# Reading a nanobody interface on a winged helix-turn-helix protein

The target is an ArnR1-like winged helix-turn-helix domain-containing protein from Methanosarcinaceae, possibly just one domain of it: MMEEIDEIDLFLDSQVKTEKELMQEKCEKTYNAASSQTRRNIMRTVCFLGKRKVELLKETGLDEAALKFHTEILISADFLFQDEKGVYRLTELGLKVLPKL

The starting binder is a nanobody (VHH) of 125 residues: QVQLQESGGGLVQAGGSLRLSCAASGWTSSIKRMGWYRQAPGKEREFVATINSNGFTSYADSVKGRFTISRDNAKNTVYLQMNSLKPEDTAVYYCAAADSSNLVGAKNPSNYDYWGQGTQVTVSS

Predicted starting complex, target first:
């Protein structure tokens, strides 16, 4: 009975991520998102111009499931977003890193 | 570890204007979208407006043309300019922030990671 509260507090404290750990996770997510030739092609296709889903499907040759899978990874890494009309656009980060891919 | 602080709420007559501010502090480099929700007594929290770090916006239909959201990236601050206020705009206004730039789904409160404590806006007849 003694120490159970302390063990719970220690467990909860261990779940709080430090600023350094959060930055490392972001770097790894960024690297992993850019590691795919398919995702790099999506980014090149979008480039400076917005692209609707139908345009991306046509220009990349991906089916809907594959496009959804890859764009969700790019969105999670903050390379890509959809505006309120659903148009895919590169973020400022996506535009900055694209020439280096 | 992000904290959001709203300011600028108050009492205003119908037809008047008010400007809300929300300043973010802490690990603000992770913030990619900020926005506003409101909650009137006895009602569910309602989306008002959002803006991402690329300057793209989305508004609730009930506020389009009357409210303007803007942001200052250098200060991690978002503003809501509220014009032509109506008694129906009376609510507690909450600032929210998310780590995603995506605007699809931005009207769903579950897609925001951080919330402020709220500021009261009261519009009298």
């Amino acid at each position: 009975m003694m120490e159970e509260i302390d063990e719970i507090d220690l467990f909860l404290d261990s779940q709080v991520k430090t600023e350094k750990e959060l930055m490392q996770e972001k770097c790894e997510k960024t690297y992993n998102a850019a590691s795919s030739q398919t995702r790099r092609n999506i980014m090149r296709t979008v480039c400076f111009l917005g692209k609707r889903k139908v345009e991306l499907l046509k220009e990349t040759g991906l089916d809907e499931a594959a496009l959804k899978f890859h764009t969700e990874i790019l969105i999670s890494a903050d390379f890509l977003f959809q505006d309120e009309k659903g148009v895919y656009r590169l973020t400022e980060l996506g535009l900055k890193v694209l020439p280096k891919l | 570890q992000v904290q959001l602080q709203e300011s600028g709420g108050g009492l205003v007559q119908a037809g008047g204007s008010l400007r809300l501010s929300c300043a973010a502090s802490g690990w603000t480099s992770s913030i990619k979208r900020m926005g506003w929700y409101r909650q009137a007594p006895g009602k569910e929290r309602e989306f008002v407006a959002t803006i991402n770090s690329n300057g793209f916006t989305s508004y609730a239909d009930s506020v389009k043309g009357r409210f303007t959201i803007s942001r200052d990236n250098a200060k991690n601050t978002v503003y809501l300019q509220m014009n032509s206020l109506k008694p129906e705009d009376t609510a507690v206004y909450y600032c929210a922030a998310a780590d995603s730039s995506n605007l699809v789904g931005a009207k769903n409160p579950s897609n925001y990671d951080y919330w402020g404590q709220g500021t009261q806006v009261t519009v009298s007849s």

The site has a helical part, which includes target residues E19, L22, M23 and K26, and a strand running from F81 to D83. Around that strand lie the target's I75 in a helix, D78, E84 and T91 in loops, and R89 in another strand. Of the nanobody's three binding loops, CDR1 faces the helical part and reaches D78, while CDR2 and CDR3 gather around the strand. Numbering is sequential along each chain and follows no antibody scheme.

All structures and binding effects here are computed, not measured. Each round makes one substitution in the current lead, meaning the best design so far.

## CDR2 and the surface around target F81

Round 1 tries S58H in CDR2, where the serine hydrogen-bonds to target E84 and rests against it. Judged against the current lead, the variant's predicted hold is neither firmer nor looser, so the starting design stays. H58 still touches E84 but loses the hydrogen bond, while binder N54 gains one to the backbone of target L90. These changes may offset each other, or the bond to E84 may simply be worth little.

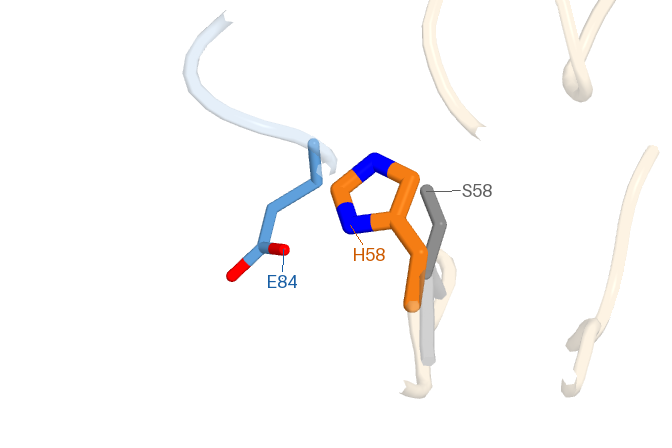
S58H beside target E84, with the old side chain in gray, the new one in orange and the target's residues in blue. Dashes in these pictures mark polar contacts in a single prediction; the text counts only contacts that most of the models share.

Round 2 makes N52D, changing a CDR2 asparagine that only grazes target F81. My read of the prediction is a large loss in affinity, and N52 stays. The variant has no reliable modelled placement on the target, so its contacts cannot be read. Aspartate is nearly the size of asparagine, which points to chemistry as the cause: it adds a charge and removes a hydrogen-bond donor that may support the loop.

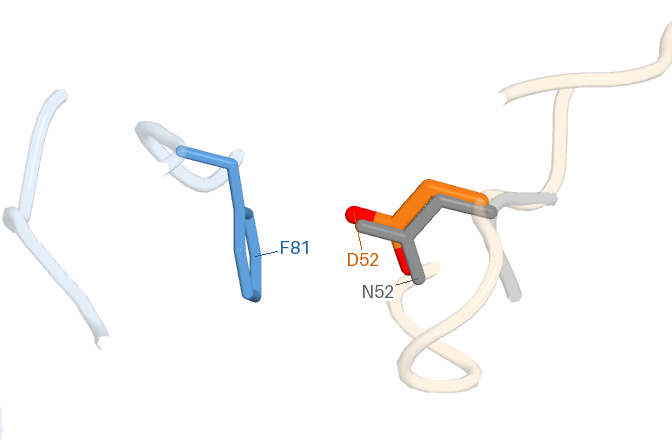
N52D near target F81, with the variant laid onto the lead's pose.

Round 3 tests F56S, at a CDR2 ring that lies against target F81 and R89. With F56S, the modelled complex seems far more loosely bound, and the substitution is dropped. No dependable arrangement of the two chains emerges. Phenylalanine offers a broad, flat face to both an aromatic ring and an arginine side chain, and serine is probably too small and polar to replace that packing.

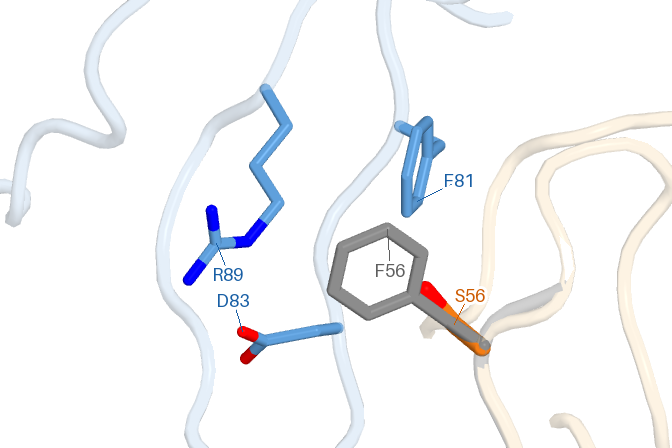
F56S superimposed on the lead's pose, with target F81, D83 and R89.

Round 4 introduces N54R, where the CDR2 asparagine nestles against target F81 and T91. The binder with N54R is predicted to be a much weaker hit than the current lead, which stands. Its position on the target is uncertain. Arginine may be too long for this space, and its charge may be unwelcome near target R89.

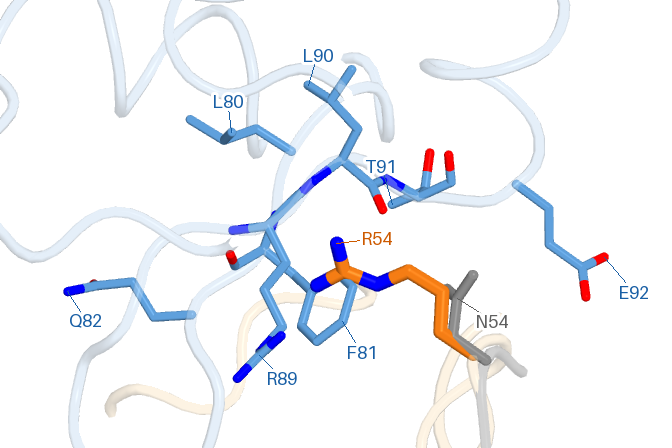
N54R overlaid on the lead's pose, among target residues including F81, R89, T91 and E92.

## CDR3 and CDR2 along the target strand

Round 5 moves to CDR3 with S100F. The serine makes only glancing contact with target I75. As I read the prediction, S100F is a large loss for binding, so serine remains. The variant yields no trustworthy bound structure. A nearby isoleucine might look like a good partner for a ring, but light contact does not imply free space, and the ring may crowd the target or distort its own loop.

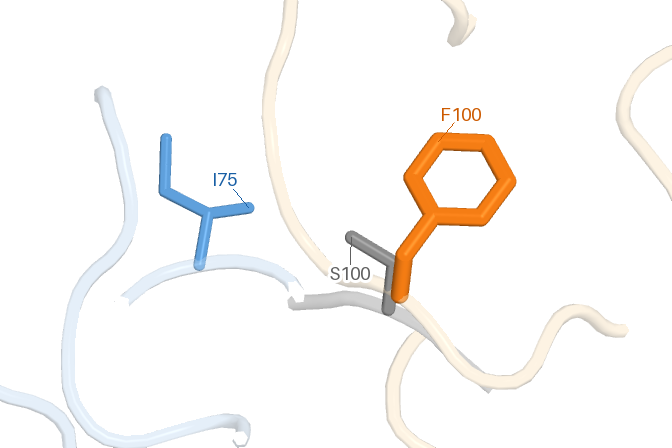
S100F next to target I75, shown on the lead's pose.

Round 6 tries L103R. This CDR3 leucine touches target D83, and its backbone hydrogen-bonds to the backbone of target Q82. Against the current lead, the variant's computed hold is far looser, and it is set aside. Although arginine could in principle pair with D83, no convincing complex is found. Perhaps the charge sits badly near target R89, or the new side chain unsettles the backbone pairing.

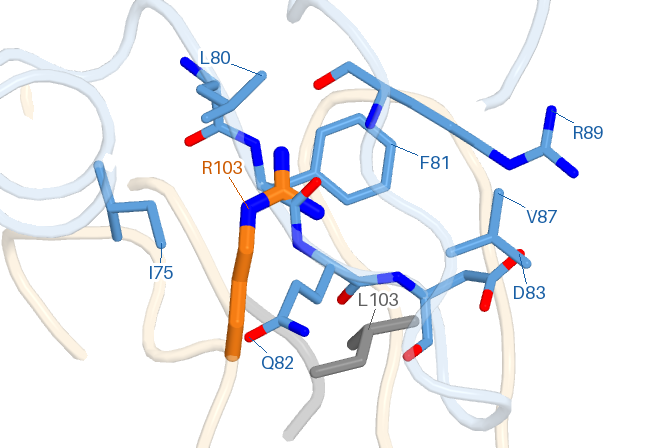
L103R placed on the lead's pose, with target residues including F81, Q82, D83 and R89.

Round 7 makes L103F at the same leucine, with its contacts to target Q82 and D83. My read is that there is probably no real difference in predicted affinity, so the lead keeps L103. F103 preserves the backbone hydrogen bond and spreads over target F81, Q82, D83 and E84. Elsewhere, binder N54 bonds to the backbone of target L90, and binder N102 meets target F81. The position seems to accept either hydrophobic side chain, but wider contact does not automatically improve a design.

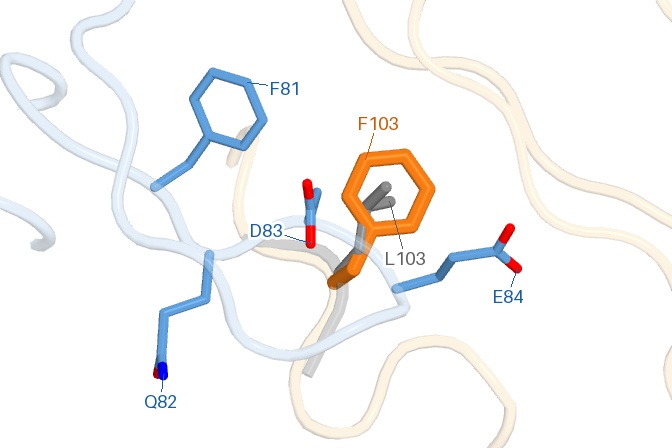
L103F with target F81, Q82, D83 and E84.

Round 8 returns to CDR2 with N52I, replacing the asparagine that brushes target F81. With N52I, the complex is predicted to be much more loosely bound, and the lead is unchanged. There is no well-defined bound pose to inspect. Since both a charged and a hydrophobic replacement fare badly, the amide of N52 may help to shape CDR2, a role that its slight target contact would not reveal.

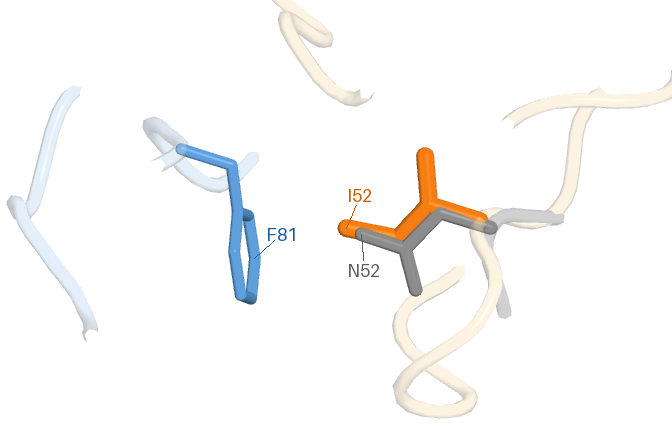
N52I and target F81, with the variant superimposed on the lead's pose.

## CDR1 and the contacts with target D78

Round 9 tests S29F in CDR1, where the serine lies just within reach of target M23 and K26. The binder with S29F is a stronger predicted hit and becomes the current lead. Yet F29 makes no consistent contact with the target, so the contacts do not explain the gain. An effect on the loop's shape is one possibility.

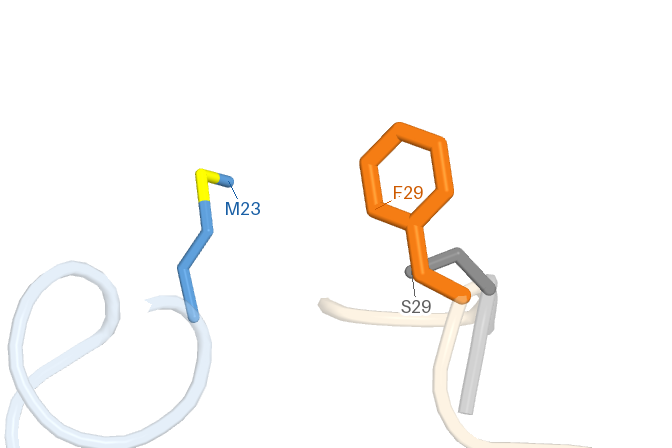
S29F with target M23.

Round 10 adds K32D to this new lead. The CDR1 lysine leans on target D78 and forms a salt bridge with it, while also sitting near the like charge of target K26. The way I see it, K32D is a large predicted loss for binding, and K32 is retained. The variant cannot be placed with confidence. Reversing the charge turns attraction to D78 into repulsion and shortens the side chain, which probably outweighs any relief near K26.

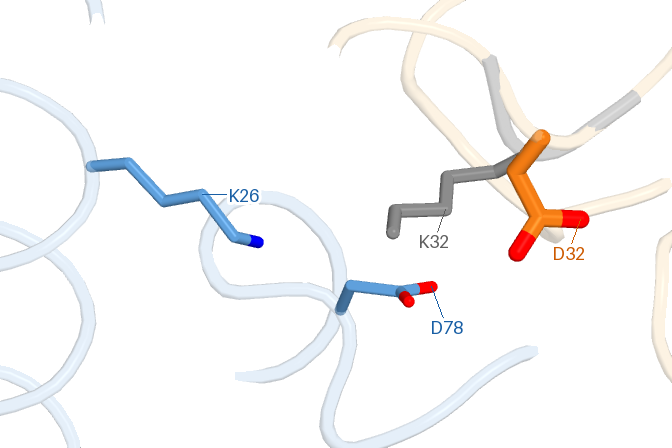
K32D laid onto the lead's pose, with target K26 and D78.

Round 11 makes S101L in CDR3. The serine hydrogen-bonds to target D78 and sits against target F81. Compared with the current lead, the variant's expected hold is far looser, so S101 stays. The modelled complex is too uncertain to assign contacts. Leucine has no hydroxyl to offer D78 and needs more room, and either change could account for the result.

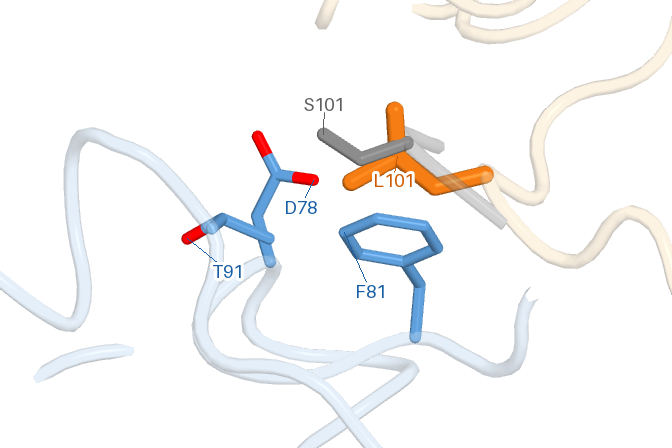
S101L with target D78, F81 and T91.

## CDR1 and the target helix

Round 12 tries S30I, at a CDR1 serine with no regular target contact. My read here is a probable gain in predicted affinity, and the lead now carries both S29F and S30I. I30 lies against target L22 and K26. Its neighbours respond too: binder F29 now meets target E19 and L22, binder W27 regains contact with target T18, and binder K32 is no longer close to the charge of K26. Isoleucine suits leucine and the hydrocarbon stem of lysine, and it may help the whole loop settle onto the helix.

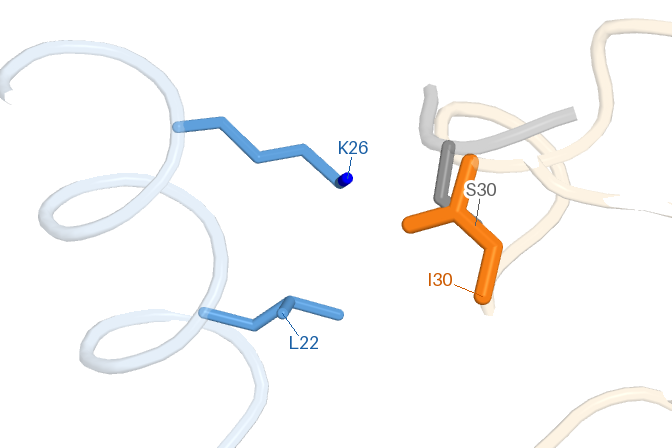
S30I with target L22 and K26.

Round 13 introduces F29W, at a CDR1 ring that by now touches target E19, L22 and M23. With F29W, the modelled complex seems more tightly bound, and this variant takes over as the lead. W29 keeps those partners, extends to target K26 and hydrogen-bonds to E19, while binder I30 gives up its own contact with K26. The likely advantage is that tryptophan combines a larger packing surface with a ring NH donor, which phenylalanine lacks.

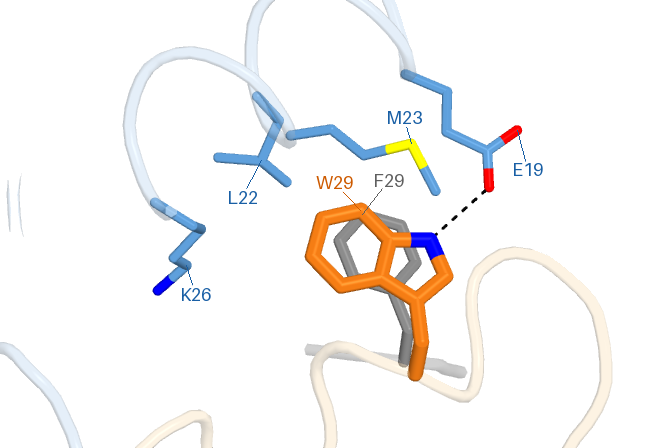
F29W with target E19, L22, M23 and K26.

## The strand edge and the helix face

Round 14 tests N102F in CDR3. The asparagine fits against target I75 and Q82 and hydrogen-bonds to the Q82 backbone. The binder with N102F is computed to be a far weaker hit than the current lead and is discarded. No reliable binding geometry emerges. A phenyl ring cannot replace an amide's hydrogen bond, and it may also push CDR3 away from the strand.

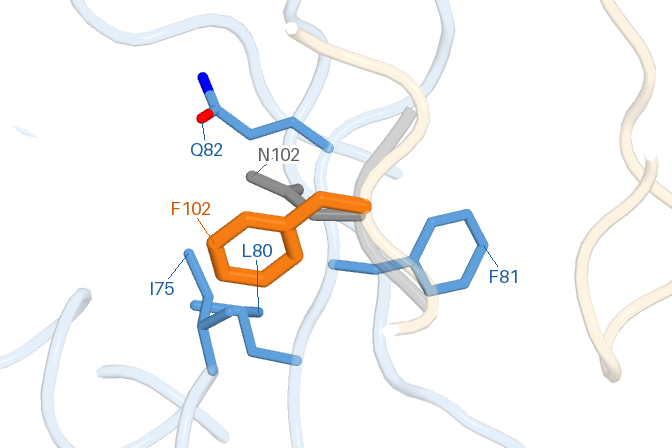
N102F overlaid on the lead's pose, with target I75, L80, F81 and Q82.

Round 15 makes W29M, replacing the CDR1 tryptophan that covers target E19, L22, M23 and K26 and bonds to E19. I read W29M as a large loss for predicted binding, so W29 remains. M29 touches only K26, binder I30 loses target L22, and binder K32 is again near the like charge of K26. Hydrophobicity alone appears insufficient here: a broad, rigid ring probably both covers the helix and holds neighbouring residues in place.

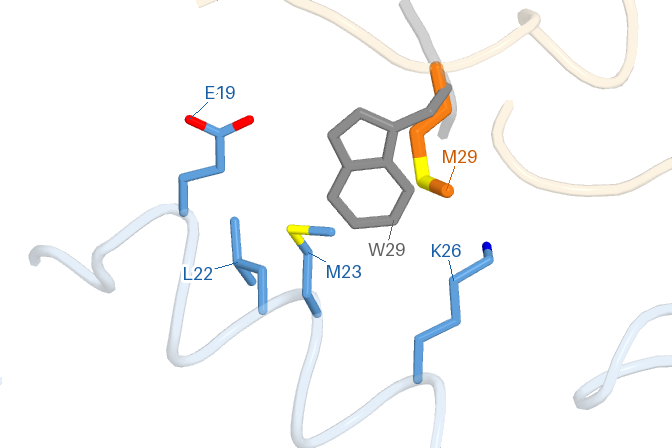
W29M with target E19, L22, M23 and K26.

Round 16 tries N102W, again at the asparagine that contacts target I75 and Q82 and bonds to the latter's backbone. Judged against the current lead, the variant's predicted hold is much looser, and it is not kept. Its placement on the target is unresolved. Tryptophan has a hydrogen-bond donor, but on a much larger frame, so together with N102F this suggests that the space cannot take a bulky ring.

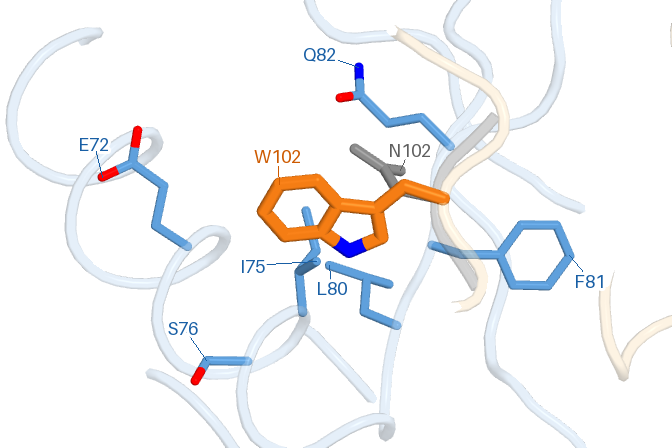
N102W shown on the lead's pose, with target residues including E72, I75, F81 and Q82.

Round 17 makes N102D, changing the same amide beside target I75 and Q82 into a carboxylate. My read is a probable loss in predicted affinity, though a smaller one than with the rings, and N102 stays. D102 still touches I75 and retains a hydrogen bond to the Q82 backbone, but its packing against Q82 is gone. Similar size probably preserves the pose, while a charge may be costly to shield from water at the interface.

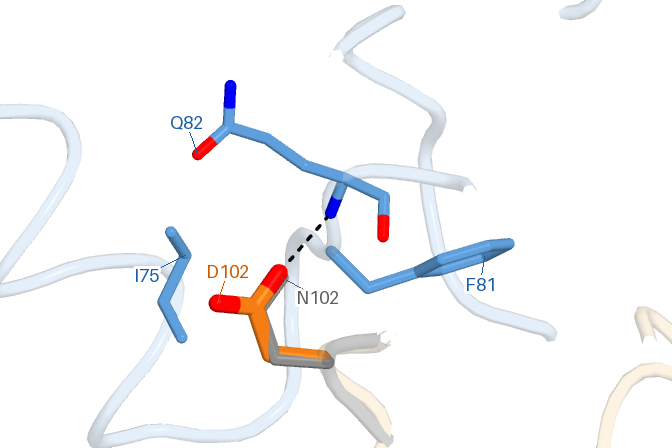
N102D with target I75, F81 and Q82.

## The whole interface

The best design overall is the lead from round 13: QVQLQESGGGLVQAGGSLRLSCAASGWTWIIKRMGWYRQAPGKEREFVATINSNGFTSYADSVKGRFTISRDNAKNTVYLQMNSLKPEDTAVYYCAAADSSNLVGAKNPSNYDYWGQGTQVTVSS

It differs from the start by S29W, reached through F29, and S30I, and it is predicted to bind far better, with a confidently modelled interface. In that model, binder D99 forms a salt bridge with target K26, and binder N54 hydrogen-bonds to the backbone of target E92. Binder K32 still touches target D78, though without the earlier salt bridge.

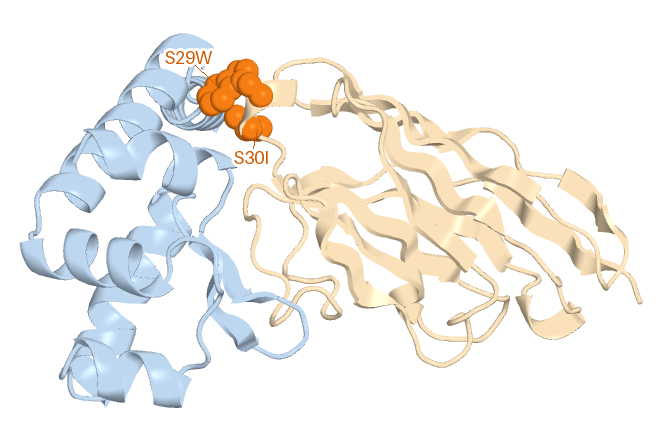
The final complex, with the target in pale blue, the binder in pale orange and the side chains changed by S29W and S30I as orange spheres.

On the target helix, the predictions favor broad hydrophobic packing from CDR1: tryptophan at binder position 29 and isoleucine at 30, alongside W27, which is never varied. Phenylalanine at 29 serves less well than tryptophan, and flexible methionine much less well.

Around the target strand and D78, they favor an aromatic ring at binder position 56, lysine over aspartate at 32, and compact, neutral, polar side chains at N52, N54, S100, S101 and N102. Binder position 103 takes leucine or phenylalanine, with its backbone paired to target Q82, and position 58 takes serine or histidine.

The changes the predictions disfavor in the binder are added bulk at 100 to 102, arginine at 54 or 103, aspartate at 32, 52 or 102, isoleucine at 52, and serine in place of the ring at 56.